# Nanobody variants against fission yeast rpa43

The target was DNA-directed RNA polymerase I subunit rpa43 from Schizosaccharomyces pombe.

Target sequence: MPDLSLYKQTVDLYLSIAPGHSRDPLNAIQEHMDSMILSKLPRINGIVLAYDNIRFLEKSAKVMYDSPFSFIWVRVDVLVFSPKKGDCLEGKINLVSPSHIGLLILGIFNASIPRKSIPKDWIFIEPDTTEEQGRWKTNDGNILEPGKDLEFVVDGIQREAGLTMVQGTLANS

Starting nanobody, numbered sequentially along the chain: QLQLVESGGGLVQAGGSMRLSCAASRNIILLSVGWHRQAPGKQRELVAKIAILVRGYADSVKGRFTISRDNTKNTVYLQMNSLKVEDTAVYYCAAYDLLRDETYWGQGTQVTVSS

All structures and outcomes here were computed, and none was measured in an experiment.

1. Leucine in place of the nanobody's Ile29, with threonine in place of Arg55, was expected to weaken the complex, though with some doubt. In CDR1, either side chain at 29 rested on target Leu106. In CDR2, Arg55 had formed salt bridges with target Glu90 and Asp149 and a backbone hydrogen bond to Glu151, whereas threonine only hydrogen-bonded to Glu90. Those losses may have mattered, but neither mutation was tested alone. The starting nanobody remained the working design.

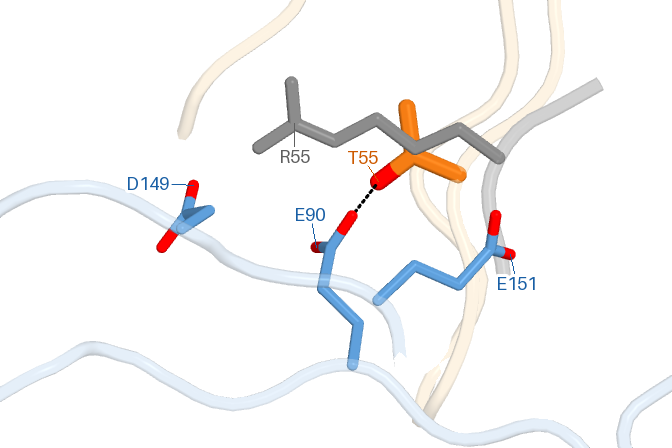
Threonine (orange) in place of Arg55 (gray), with target Glu90, Asp149 and Glu151 in blue. Only one of the repeated predictions is pictured each time, with dashes for its possible hydrogen bonds; the discussion ignores those that don't recur across predictions.

2. With valine in place of both Ile52 and Leu53, predicted affinity roughly held. Val52 added target Leu49 to its contacts with Leu6 and Leu106. Residue 53 kept its backbone hydrogen bond with target Glu90 but traded Asp3, Leu6 and Leu89 for Phe81, Ile105 and Leu106. Losses at binder Arg55 and Leu99 may have offset the new hydrophobic packing, and the pair was not kept.

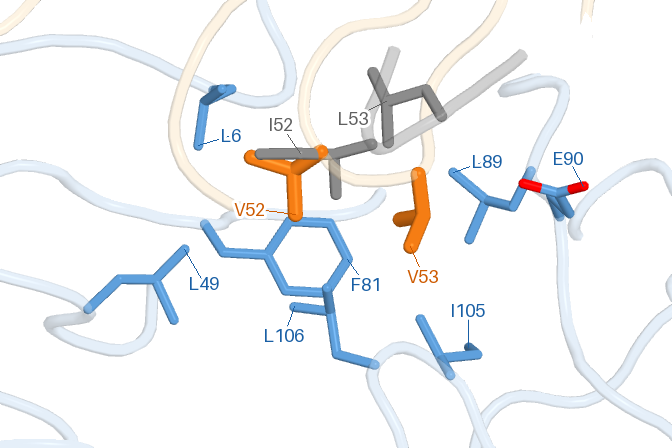
Valine in place of Ile52 and Leu53, with target Leu6, Leu49, Phe81, Glu90 and Leu106.

3. With phenylalanine in place of Ile29, modelled binding was essentially unaffected. The ring lay against target Leu106 as isoleucine had, so its extra bulk found no new partner. The working design kept Ile29.

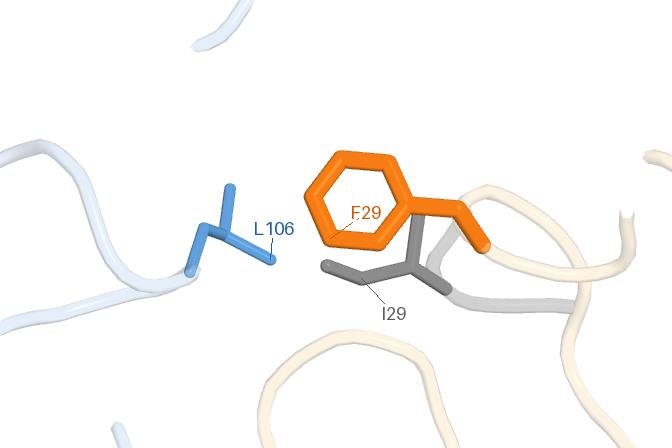
Phenylalanine in place of Ile29, with target Leu106.

4. The model suggested that valine in place of Leu30, with lysine in place of Arg55, left affinity lower than before. Leu30 had covered target Leu49 and Leu79, and Arg55 had paired with the target's acidic side chains. Shorter replacements might reach these partners less well, but the candidate could not be placed reliably on the target, so the cause stayed unclear. It was dropped.

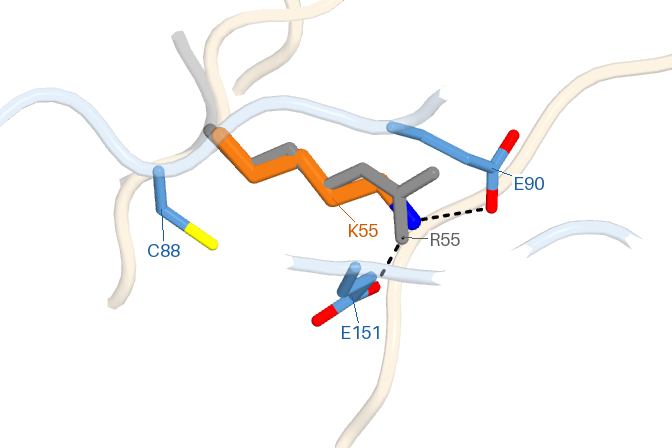
Lysine in place of Arg55, with the old binder laid onto the new pose and target Cys88, Glu90 and Glu151 drawn.

5. Valine in place of Leu53, this time alone, was expected to weaken the complex. No dependable binding geometry emerged to compare with leucine's contacts at target Asp3, Leu6 and Leu89. The same mutation had been tolerated alongside binder Val52, suggesting that its fit depended on its neighbour. The working design was unchanged.

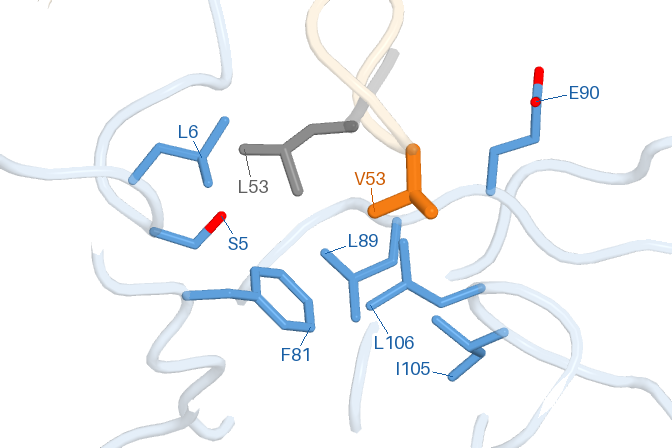
Valine in place of Leu53, with target Leu6, Phe81, Leu89 and Glu90.

6. As a result of alanine in place of Leu53, predicted affinity increased. Alanine gave up leucine's side-chain contacts but preserved the backbone hydrogen bond with target Glu90. The nanobody shifted, bringing its Lys49 and Ala51 against target Leu4 and its Leu46 against target Met1. A small side chain plausibly let CDR2 settle more comfortably, despite the loss of the salt bridge to target Asp149. This became the working design.

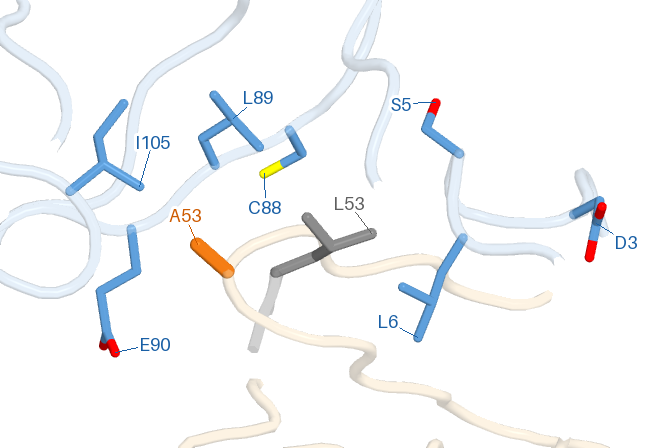
Alanine in place of Leu53, with target Asp3, Leu6, Leu89 and Glu90.

7. With tyrosine in place of Ile29, computed binding was worse. Tyrosine only grazed target Leu106, where isoleucine had sat snugly, and binder Leu30 lost target Leu49. Since phenylalanine had been tolerated, the hydroxyl may have suited this nonpolar spot poorly, although the two were tried in different backgrounds. Ile29 stayed.

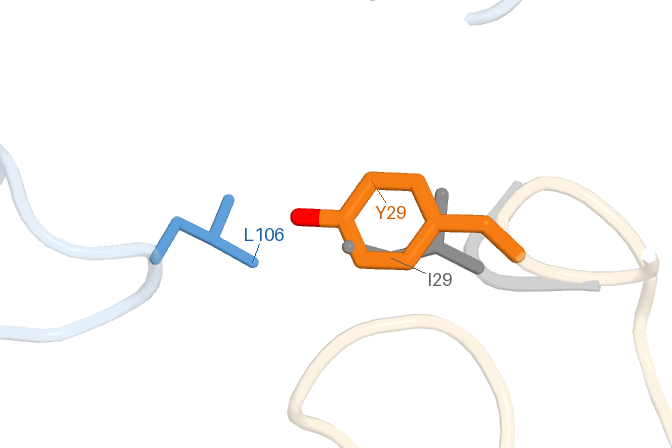
Tyrosine in place of Ile29, with target Leu106.

8. The model suggested that methionine in place of both Ile50 and Ala53 left affinity far lower than before. Ile50 had brushed target Leu4, while Met50 found no lasting partner. Met53 leaned on target Leu89 and Glu90 but lost the backbone hydrogen bond, perhaps because its bulk held the main chains apart. The two effects could not be separated, and neither mutation was kept.

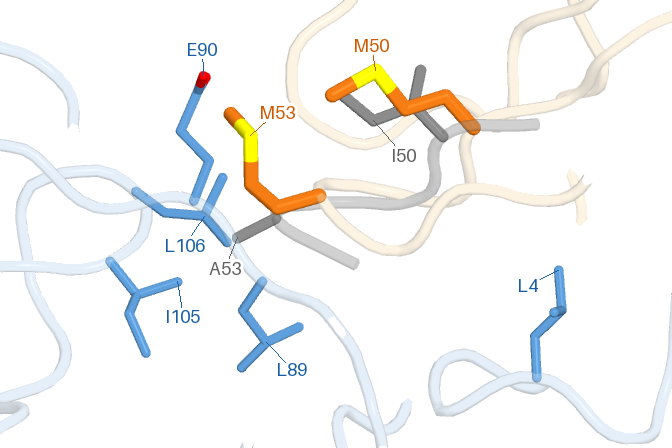
Methionine in place of Ile50 and Ala53, with target Leu4, Leu89 and Glu90.

9. Glutamate in place of Ile52, with histidine in place of Gly56, was expected to weaken the complex. Ile52 had occupied a hydrophobic patch formed by target Leu6, Leu49, Phe81 and Leu106. In a shifted pose, glutamate merely skimmed target Leu4, Leu6 and Leu89, and His56 lacked even glycine's faint contacts. The cost of burying a charge was a likely contributor, though it was not isolated. Both mutations were discarded.

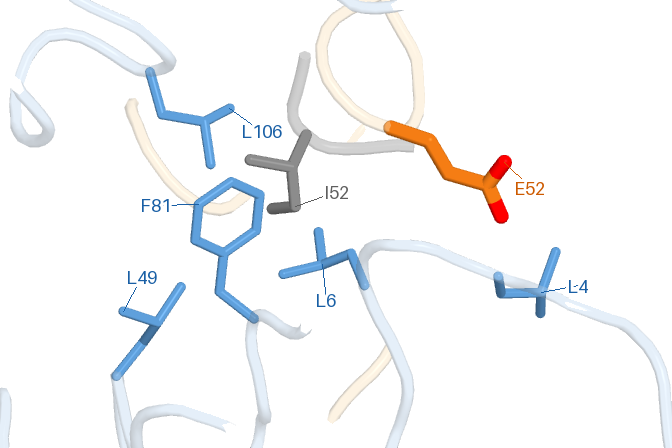
Glutamate in place of Ile52, with target Leu4, Leu6, Leu49, Phe81 and Leu106.

10. As a result of methionine in place of Lys49 and histidine in place of Leu99, predicted affinity fell sharply. Lys49 had touched target Leu4, while Leu99 in CDR3 had nestled among target Lys8, Ala50 to Asp52, and Asp77 to Leu79. A polar ring might fit that site badly, but the new complex was too uncertain to show this. The candidate was set aside.

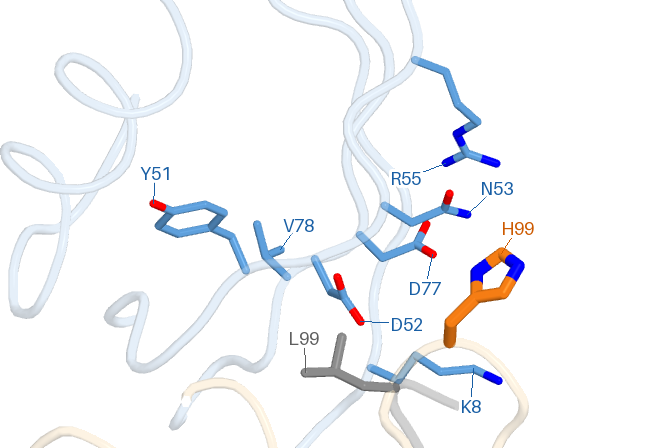
Histidine in place of Leu99, with target Lys8, Tyr51, Asp52, Asp77 and Val78.

11. With leucine in place of Arg55 and tyrosine in place of Leu98, modelled binding was slightly better. Leu55 gave up salt bridges with target Glu90 and Glu151, but kept the backbone hydrogen bond with Cys88 and now also packed against that residue. Tyr98 met target Leu6 and Leu79 as leucine had. Nonpolar packing may have compensated for the lost charge pairs. Both mutations entered the working design.

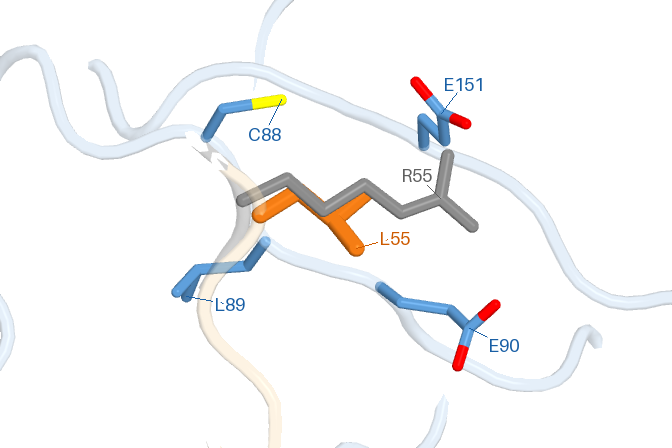
Leucine in place of Arg55, with target Cys88, Leu89, Glu90 and Glu151.

12. The model suggested that isoleucine in place of Ala53, with tryptophan in place of Tyr98, left affinity much lower than before. Ala53 had engaged target Glu90 and Leu106, and Tyr98 had lain on target Leu6 and Leu79. Both replacements were larger, making crowding plausible, but there was no trustworthy pose to confirm it. Neither was carried forward.

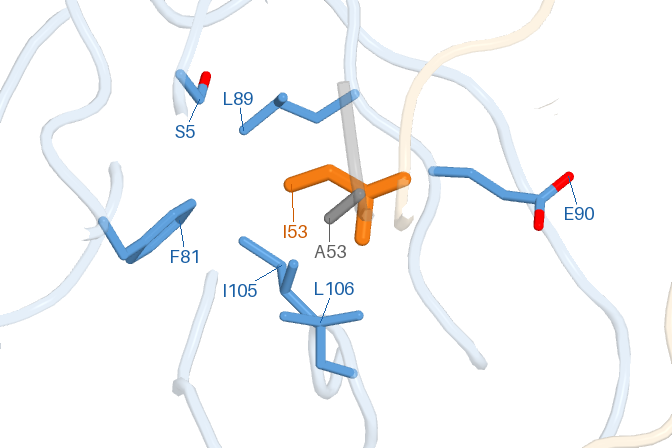
Isoleucine in place of Ala53, with target Phe81, Leu89, Glu90 and Leu106.

13. Arginine in place of Leu55 was expected to weaken the complex. The salt bridges with target Glu90 and Glu151 returned, but packing against Cys88 disappeared, and binder Leu99 lost target Ala50 and Tyr51. This reversal isolated position 55 and pointed to leucine as the source of the small gain in candidate 11. Salt bridges often repay little of the cost of shedding water, which may have applied here. Leu55 stayed.

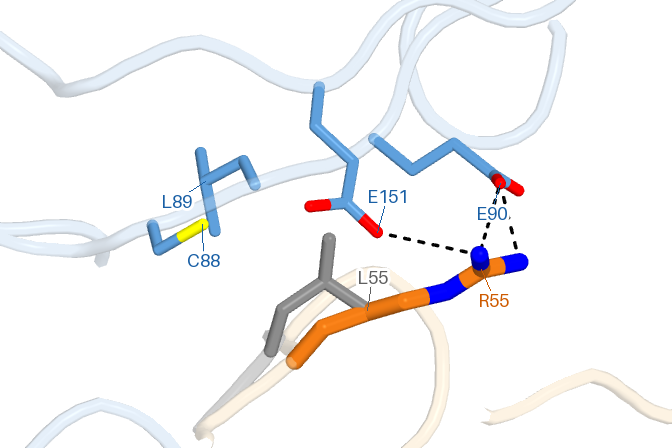
Arginine in place of Leu55, with target Cys88, Leu89, Glu90 and Glu151.

14. As a result of alanine in place of Val54 and valine in place of Tyr98, predicted affinity increased. Residue 54 moved from target Leu6 and Leu89 to Leu4 and Phe81. Val98 retained target Leu6 and Leu79 and added Tyr7 and Lys8, while binder Leu30, Lys49 and Ala51 regained contacts. Smaller side chains seemed to allow a closer fit, though neither could be credited alone. Both were kept.

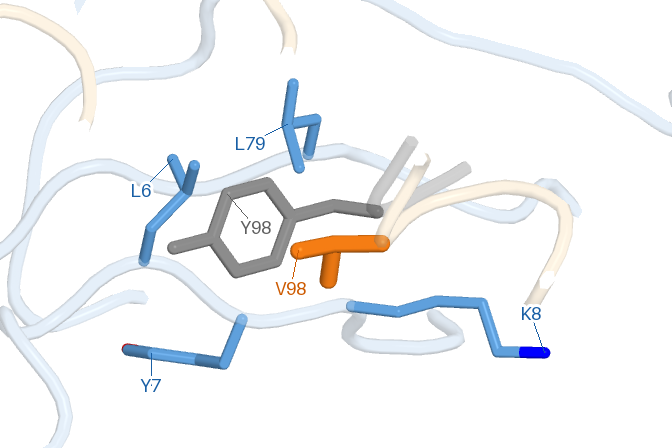
Valine in place of Tyr98, with target Leu6, Tyr7, Lys8 and Leu79.

Candidate 14 was the best overall and was predicted to bind far better than the starting nanobody, with moderate confidence in its interface. It carried alanine in place of Leu53 and Val54, leucine in place of Arg55, and valine in place of Leu98.

Final sequence: QLQLVESGGGLVQAGGSMRLSCAASRNIILLSVGWHRQAPGKQRELVAKIAIAALGYADSVKGRFTISRDNTKNTVYLQMNSLKVEDTAVYYCAAYDVLRDETYWGQGTQVTVSS

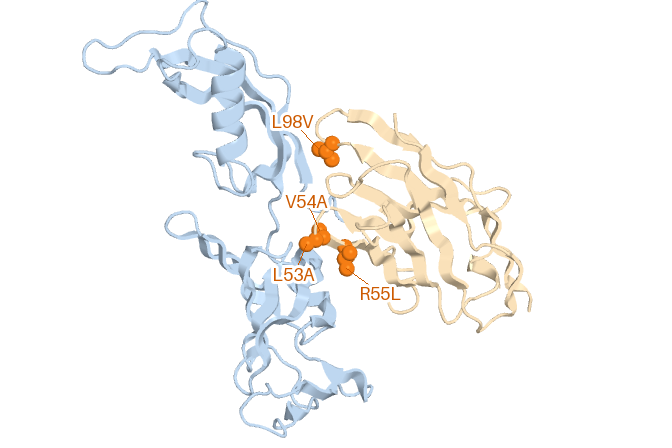
The whole final complex, with the target pale blue, the binder pale orange, and side chains that differ from the start as orange spheres.

The predictions favored a largely nonpolar interface, with backbone hydrogen bonds from binder positions 53 and 55 to target Glu90 and Cys88. In CDR2, that meant an aliphatic residue at 52 for the target's hydrophobic patch, alanine at 53, and leucine over arginine at 55 despite the acidic surroundings. Alanine at 54 and valine at 98 were favored as a pair. The best design also retained Leu30 against target Leu49 and Leu79, Leu99 against the target's strands, and Arg100 in a salt bridge with target Asp52.

The predictions argued against bulky or beta-branched residues at binder position 53, where valine was tolerated only beside Val52, and against tyrosine at 29. Charge at 52, a polar ring at 99, tryptophan at 98 and a shorter side chain at 30 also looked worth avoiding, although each was tried only alongside another mutation.